# Side-chain swaps in a minibinder against a streptococcal peptidase

The binder covered a long, mostly helical surface of a Streptococcus peptidase, where a strip of aliphatic and aromatic side chains ran between polar and charged edges. The 87-residue minibinder laid two helices along this strip.

Target sequence, possibly a single domain: MGEIKYDSGQHKQFQDELQKIGDGFDSLITELGNVKTSVSSSLKGEAATALETAIDDLTSKLTKAKTNWHTTKENAKQVEEIIKKADEAAKQAVNKK

Starting binder: QSLKKEIKKLKKILKMLKKSEKIFDFISKQLKKALKILSKSSDSSAWKKPFKKALKIPLKVLKKLKKKLKKIIKFVEKLIKNVKKSL

Predicted structure:
Amino acid sequence: MGEIKYDSGQHKQFQDELQKIGDGFDSLITELGNVKTSVSSSLKGEAATALETAIDDLTSKLTKAKTNWHTTKENAKQVEEIIKKADEAAKQAVNKK
Amino acid sequence: QSLKKEIKKLKKILKMLKKSEKIFDFISKQLKKALKILSKSSDSSAWKKPFKKALKIPLKVLKKLKKKLKKIIKFVEKLIKNVKKSL
Repeated sequence: MGEIKYDSGQHKQFQDELQKIGDGFDSLITELGNVKTSVSSSLKGEAATALETAIDDLTSKLTKAKTNWHTTKENAKQVEEIIKKADEAAKQAVNKK
Repeated sequence: QSLKKEIKKLKKILKMLKKSEKIFDFISKQLKKALKILSKSSDSSAWKKPFKKALKIPLKVLKKLKKKLKKIIKFVEKLIKNVKKSL
């Protein structure tokens, strides 16, 4: 079977998509915070409380998912560095006289 | 005071919630793109299989959480309907 090869273009595209996903989590959590603020300033009573509670629950679960995503993204960066170092070491071994 | 003013506030909240739903869809789309990038790379990569599995987990979590958002949207739609009945 083929060997693992470092393709900097493919890895860059993959890392960019992982970053966009993280940015998406951030944007979503921020927007839900904005919704909560709008509810708090615009609505009163039990309806406002129910909405704020539901939004808080969703935001909490999204924050946990974001934390897990950052772990996944960081692991992907570490694997990329291992592959890059292995490729560099192989190139150095070939070029040695 | 005005029920029309309350309806306007609720419609703004609904618009913001629908924007949040679009952000869910964007994240899901980017996850699917990342999976496609992995599928195009060499199958000999030992790291590829763990990351394919790792990317499917947030896709499933997002599907579940989007259902929660849809319930919140329906609740706001009901609030709008109820206020309109009071007019």

All structures and effects described here were computed, and remain plausible predictions untested by experiment. Each step modified the baseline, the best design up to that point, and swaps were carried forward only where stated. Swapped residues belong to the binder, and the partners they touch belong to the target.

## p.Leu55Tyr

Leu55, in the second helix, rested against the target's Phe14 and Trp69. For this binder, p.Leu55Tyr was predicted to be roughly binding-neutral. Tyrosine kept both partners and added Leu18 and Thr72, suggesting that extra bulk fitted but offered little.

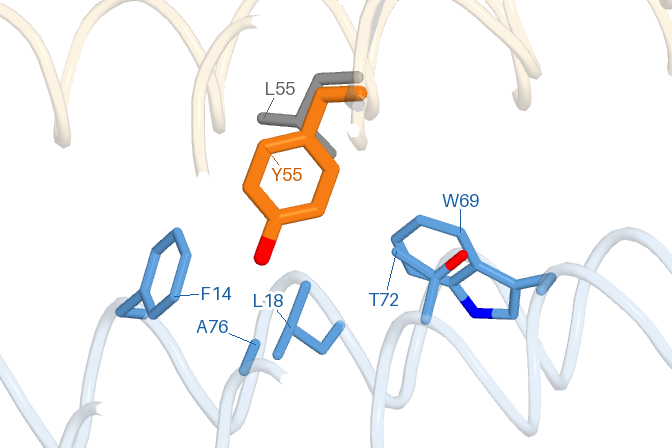
The p.Leu55Tyr swap (old side chain gray, new orange) beside target Phe14, Leu18, Trp69 and Thr72 (blue). In every panel, a dashed line is a polar contact in that particular model; the text counts only contacts that most of the models share.

## p.Leu17Val and p.Ile23Ala

Leu17 touched Val35, while Ile23 met Ser27, Leu28 and Glu31. The binder was modified through p.Leu17Val and p.Ile23Ala, and its predicted affinity fell sharply. No reliable pose emerged. Shortening both side chains probably removed hydrophobic packing, although their effects could not be separated.

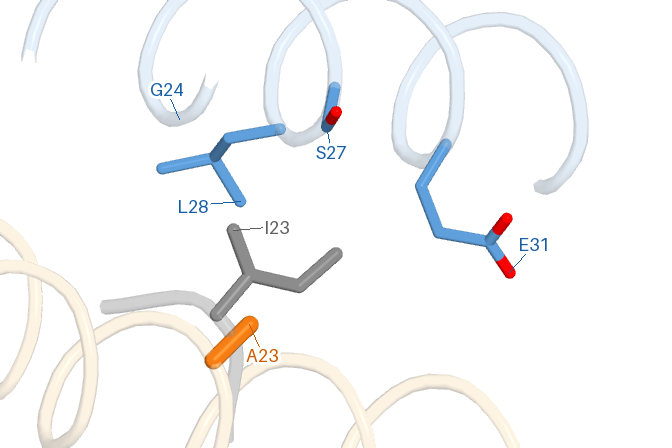
The p.Ile23Ala swap, overlaid on the earlier pose, with target Ser27, Leu28 and Glu31.

## p.Ile27Leu and p.Leu79Ile

Here p.Ile27Leu and p.Leu79Ile were examined. Ile27 had covered Gly24, Phe25 and Leu28, and Leu79 had touched Ala47. Predicted binding was diminished, and the binder's placement became uncertain. Both swaps preserved size and hydrophobicity, implicating branching at one or both sites.

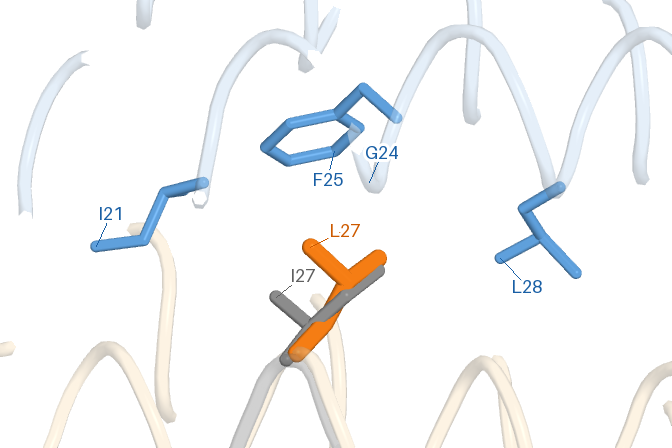
The p.Ile27Leu swap with target Gly24, Phe25 and Leu28.

## p.Ile13Ser and p.Ala34Tyr

Ile13 lay against Ser38, Val39 and Leu43, and Ala34 against Phe14. For this binder, p.Ile13Ser with p.Ala34Tyr greatly hindered predicted binding. The complex could not be modelled confidently. Serine may have uncovered a hydrophobic patch, or tyrosine may have crowded Phe14.

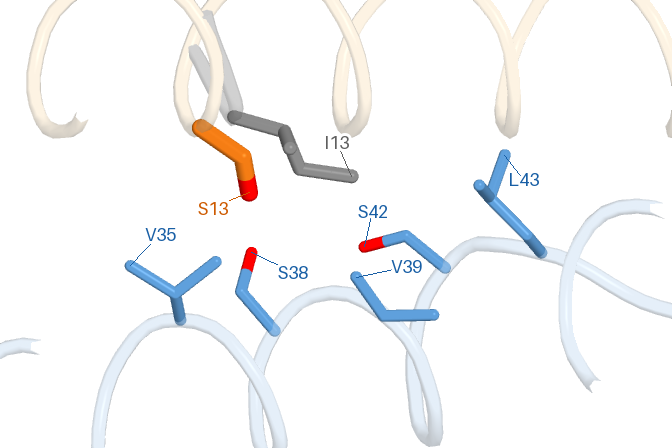
The p.Ile13Ser swap, overlaid on the earlier pose, with target Ser38, Val39 and Leu43.

## p.Leu65Glu

Leu65 contacted the target's Leu58, Lys61 and Leu62. It was through p.Leu65Glu that the binder was modified, and its predicted affinity rose sharply, making this the new baseline.

Glutamate kept the first two partners, while binder Phe26 gained contact with Gly24 and binder Ile72 with Leu58. A carboxylate may have suited the positive Lys61, but no salt bridge was modelled and the negative Asp57 lay close, so the contacts did not fully explain the gain.

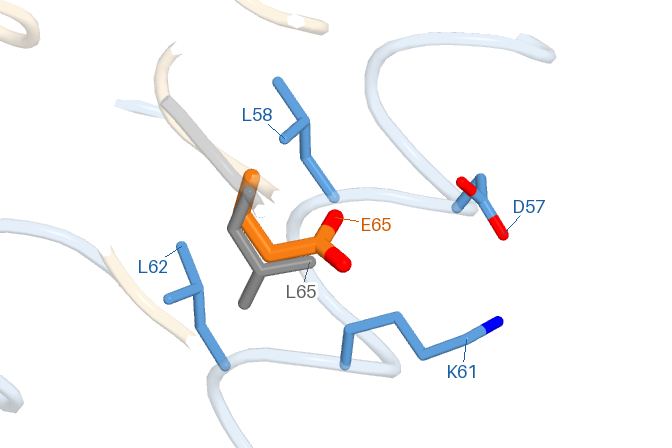
The p.Leu65Glu swap with target Asp57, Leu58, Lys61 and Leu62.

## p.Lys9Glu and p.Leu62Tyr

This step examined p.Lys9Glu and p.Leu62Tyr. Lys9 had hydrogen-bonded to the Ser42 backbone, and binder Leu62 had grazed target Phe25 and Leu62. Predicted binding was greatly diminished. Glutamate touched Ser42 without the bond, tyrosine pressed on Phe25, and the binder shifted. Either the lost bond or the added bulk could have been responsible.

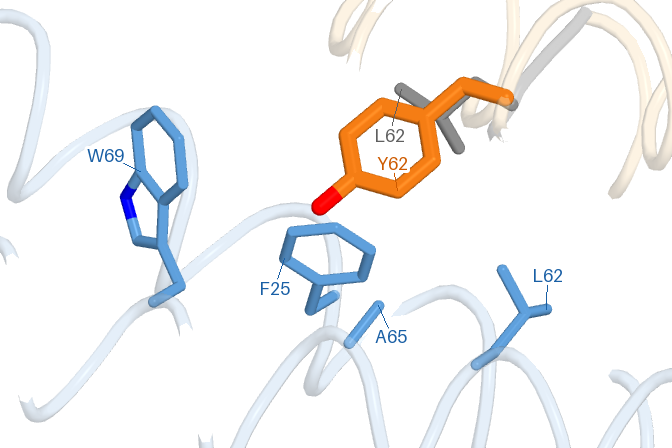
The p.Leu62Tyr swap with target Phe25, Leu62 and Trp69.

## p.Met16His and p.Asp43Arg

Met16 spanned Asn34, Val35 and Ser38, whereas Asp43, in the loop, had no stable partner. For this binder, p.Met16His with p.Asp43Arg strongly hindered predicted binding. Histidine hydrogen-bonded to Glu31 but left Ser38, and arginine reached Ile83. These gains apparently could not offset losses that included binder Ser41's hydrogen bond to Gln10.

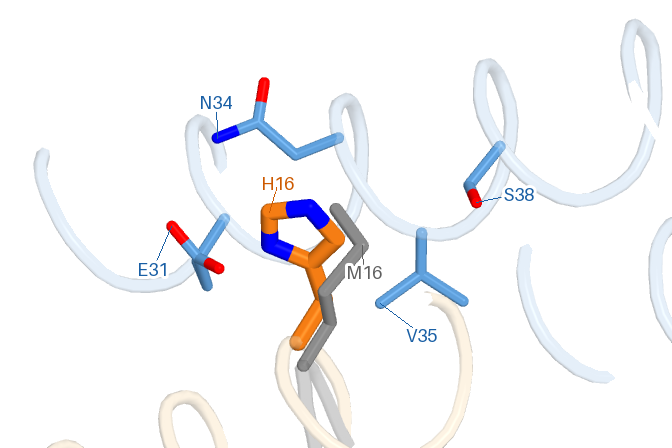
The p.Met16His swap with target Glu31, Asn34, Val35 and Ser38.

## p.Pro58Ile

Pro58 sat within the second helix, against Trp69. The binder was altered through p.Pro58Ile, and its computed affinity fell steeply. Isoleucine added Phe25 and Asn68, but contacts elsewhere rearranged, with binder Leu31 leaving Trp69. Proline may have bent the helix in a way that suited this surface.

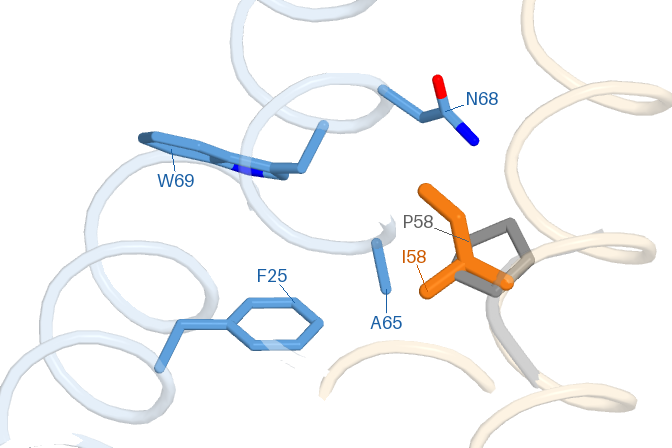
The p.Pro58Ile swap with target Phe25, Asn68 and Trp69.

## p.Ile27Val

Here p.Ile27Val was examined, at the first-helix position covering Gly24, Phe25 and Leu28. Modelled binding was greatly diminished. Valine, one carbon smaller, no longer reached Leu28, and binder Phe26 left Gly24, suggesting that the site needed isoleucine's full length.

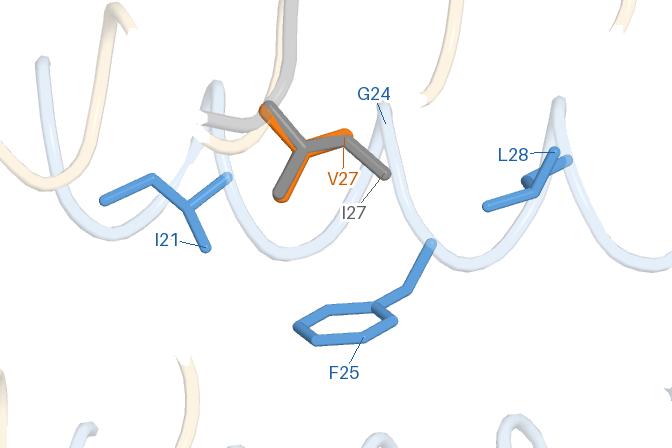
The p.Ile27Val swap with target Gly24, Phe25 and Leu28.

## p.Lys12Glu and p.Ile37Gln

Lys12 brushed Ser38, and Ile37 leaned on Gln13 and Phe14. For this binder, p.Lys12Glu with p.Ile37Gln was predicted to hinder binding severely. Glutamate found no lasting partner, glutamine only skimmed the surface, and binder Ala34 left Phe14. Poorer burial of that ring was a plausible cause, although the charge reversal may have contributed.

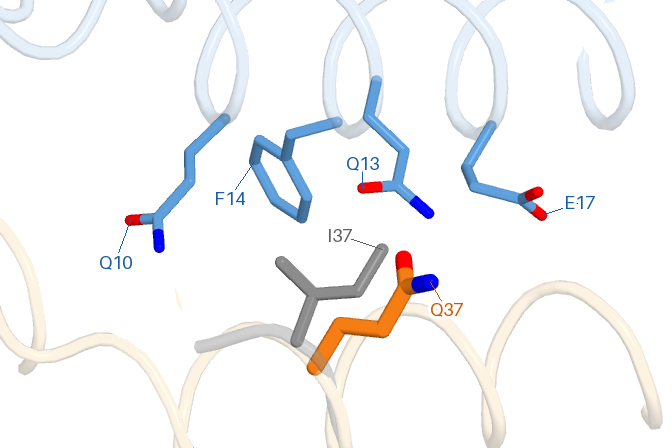
The p.Ile37Gln swap with target Gln13, Phe14 and Glu17.

## p.Leu17His and p.Ser20Asn

Leu17 met Val35, while Ser20 lightly touched Leu28, Glu31, Leu32 and Val35. The binder was modified through p.Leu17His and p.Ser20Asn, and its expected affinity dropped sharply. No dependable pose was obtained. This largely nonpolar patch may have accommodated one or both polar groups poorly.

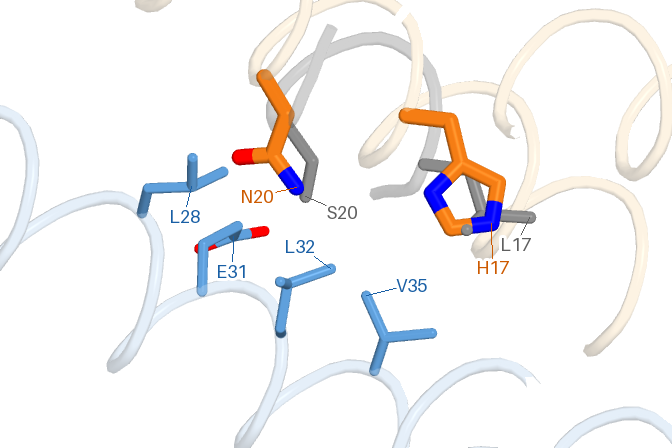
The p.Leu17His and p.Ser20Asn swaps, overlaid on the earlier pose, with target Leu28, Leu32 and Val35.

## p.Phe51Leu

This step examined p.Phe51Leu, where the ring had contacted Phe14, Thr72, Asn75, Ala76 and Val79. Predicted binding was diminished. Leucine retained only Phe14 and Ala76, probably because it lacked the breadth to span the patch.

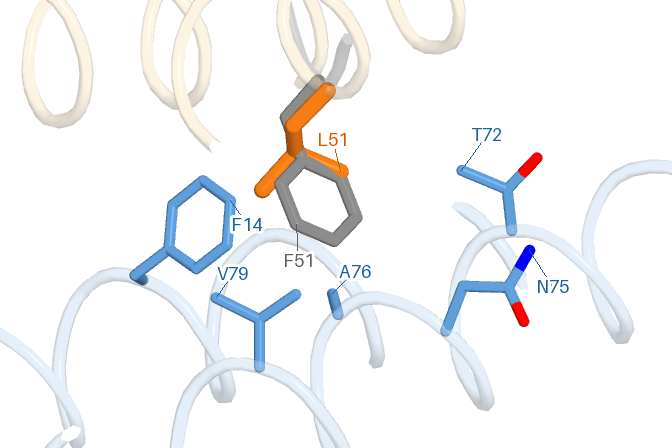
The p.Phe51Leu swap with target Phe14, Thr72, Ala76 and Val79.

## p.Trp47Phe and p.Leu55Ile

Trp47 lay on His11, Val79 and Ile83, and Leu55 on Phe14 and Trp69. For this binder, p.Trp47Phe with p.Leu55Ile helped predicted binding, and both joined Glu65 in the baseline.

Each kept its partners, while the binder's loop gained hydrogen bonds from its Ser42 backbone to Gln10 and from Asp43 to His11. The reshaped side chains may have let the loop settle, but neither swap could be credited alone.

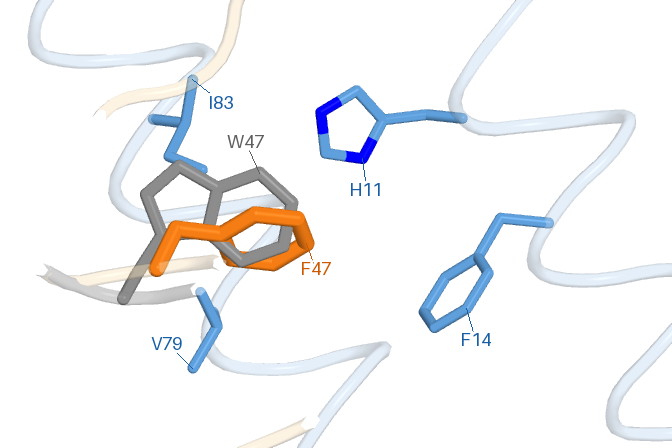
The p.Trp47Phe swap with target His11, Val79 and Ile83.

## p.Met16Asp

Met16 still covered Asn34, Val35 and Ser38. It was through p.Met16Asp that the binder was changed, and its predicted affinity fell steeply. Aspartate hydrogen-bonded to Ser38, but lost the packing and lay near the like-charged Glu31. Those costs probably outweighed the bond.

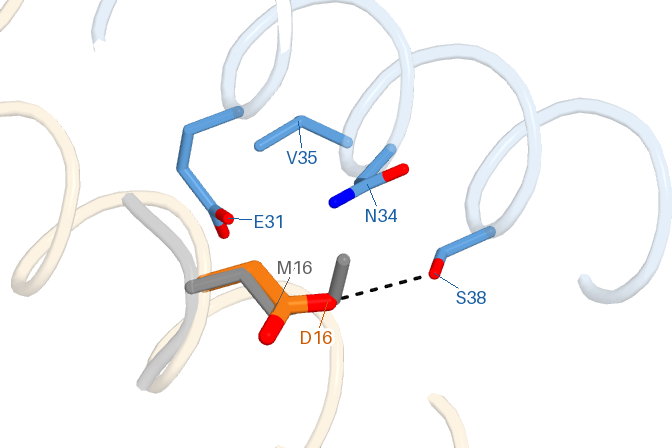
The p.Met16Asp swap with target Glu31, Val35 and Ser38.

## p.Lys68Asn

Here p.Lys68Asn was examined, at a lysine that formed a salt bridge with Asp57 but also approached Lys61. Predicted binding was essentially unaffected. Asparagine made no persistent contact, so losing an attraction and a repulsion together may have balanced out.

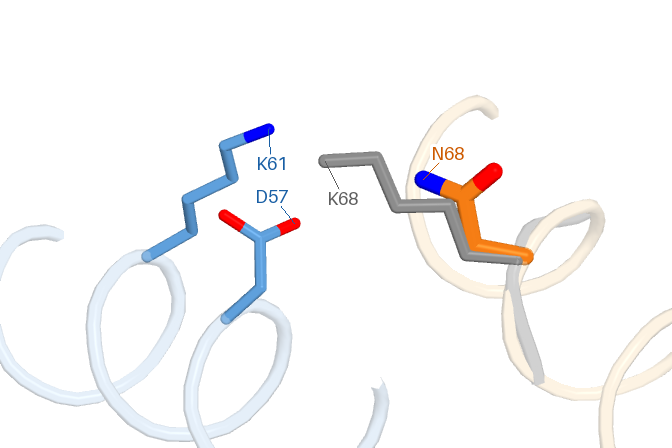
The p.Lys68Asn swap with target Asp57 and Lys61.

## p.Gln30His

Gln30, in the first helix, touched Ile21. For this binder, p.Gln30His was predicted to help binding, and it entered the baseline.

Histidine kept Ile21, reached Lys20 and hydrogen-bonded to Glu17, while binder Phe26 settled against Lys20 and Gly24. A ring able both to pack and to donate a hydrogen bond seemed to suit this edge, even though binder Lys33 lost its salt bridge to Glu17.

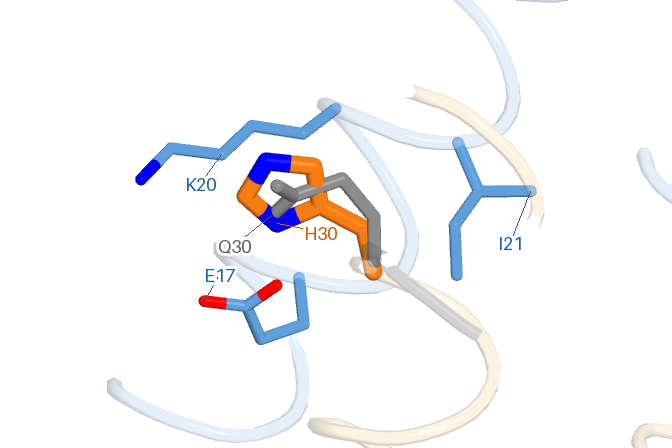
The p.Gln30His swap with target Glu17, Lys20 and Ile21.

## p.Ser20Tyr

Ser20 made only glancing contact with Leu28, Glu31, Leu32 and Val35. The binder was modified through p.Ser20Tyr, and its computed affinity fell sharply. Tyrosine engaged both leucines, but binder Lys19, Phe51 and Leu69 each lost some packing, as though the ring had wedged the surfaces apart.

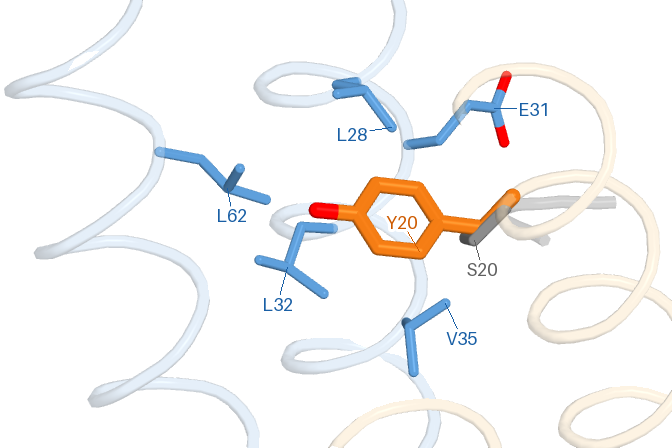
The p.Ser20Tyr swap with target Leu28, Glu31, Leu32 and Val35.

## p.Ala34Lys

Here p.Ala34Lys was examined, where a methyl group had rested on Phe14. Predicted binding was greatly diminished. Lysine still touched Phe14, but binder Ile37 left Gln13 and Phe14, and binder His30 lost its packing against Glu17. The long side chain probably displaced its neighbours.

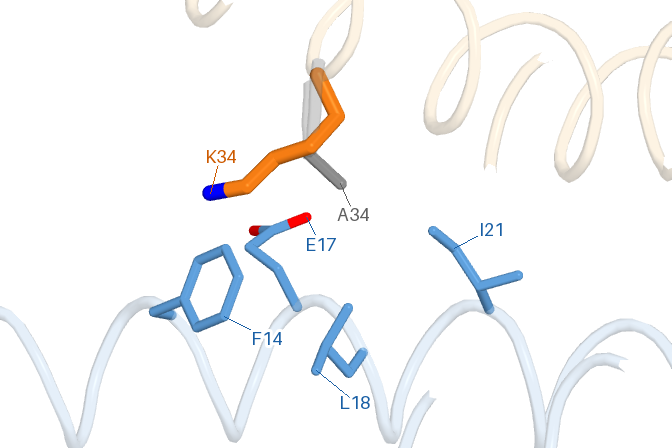
The p.Ala34Lys swap with target Phe14, Glu17, Leu18 and Ile21.

## The resulting design

The best design combined p.Gln30His, p.Trp47Phe, p.Leu55Ile and p.Leu65Glu. It was predicted to bind far better than the starting binder, with a confidently modelled interface.

Final binder: QSLKKEIKKLKKILKMLKKSEKIFDFISKHLKKALKILSKSSDSSAFKKPFKKAIKIPLKVLKKEKKKLKKIIKFVEKLIKNVKKSL

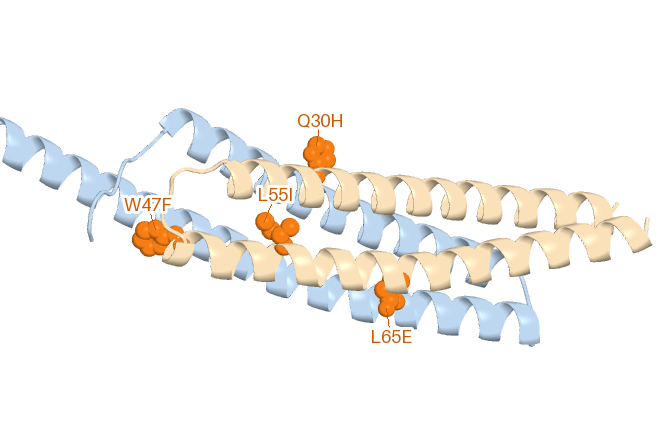
The final complex, with the target pale blue, the binder pale orange and the changed side chains as orange spheres.

## What the target wanted from a binder

The predictions favored closely fitted hydrophobic side chains along the central strip: binder Ile27 reaching target Leu28, Met16 over target Val35, and aromatic Phe51 across the patch around target Ala76. They also favored proline at binder position 58 and small residues at 20 and 34. The binder's Phe47 and Ile55 were favored as a pair, and support for its nonpolar residues at 13, 17, 23 and 37 likewise came only from combined swaps.

At the charged edges, the predictions favored histidine at binder position 30, facing target Glu17, and glutamate at 65, beside target Lys61, whereas the salt bridge from position 68 was dispensable. They argued against shortening Ile27, placing an acid at position 16, or adding bulk at 20, 34 or 58, where larger side chains came with lost packing elsewhere.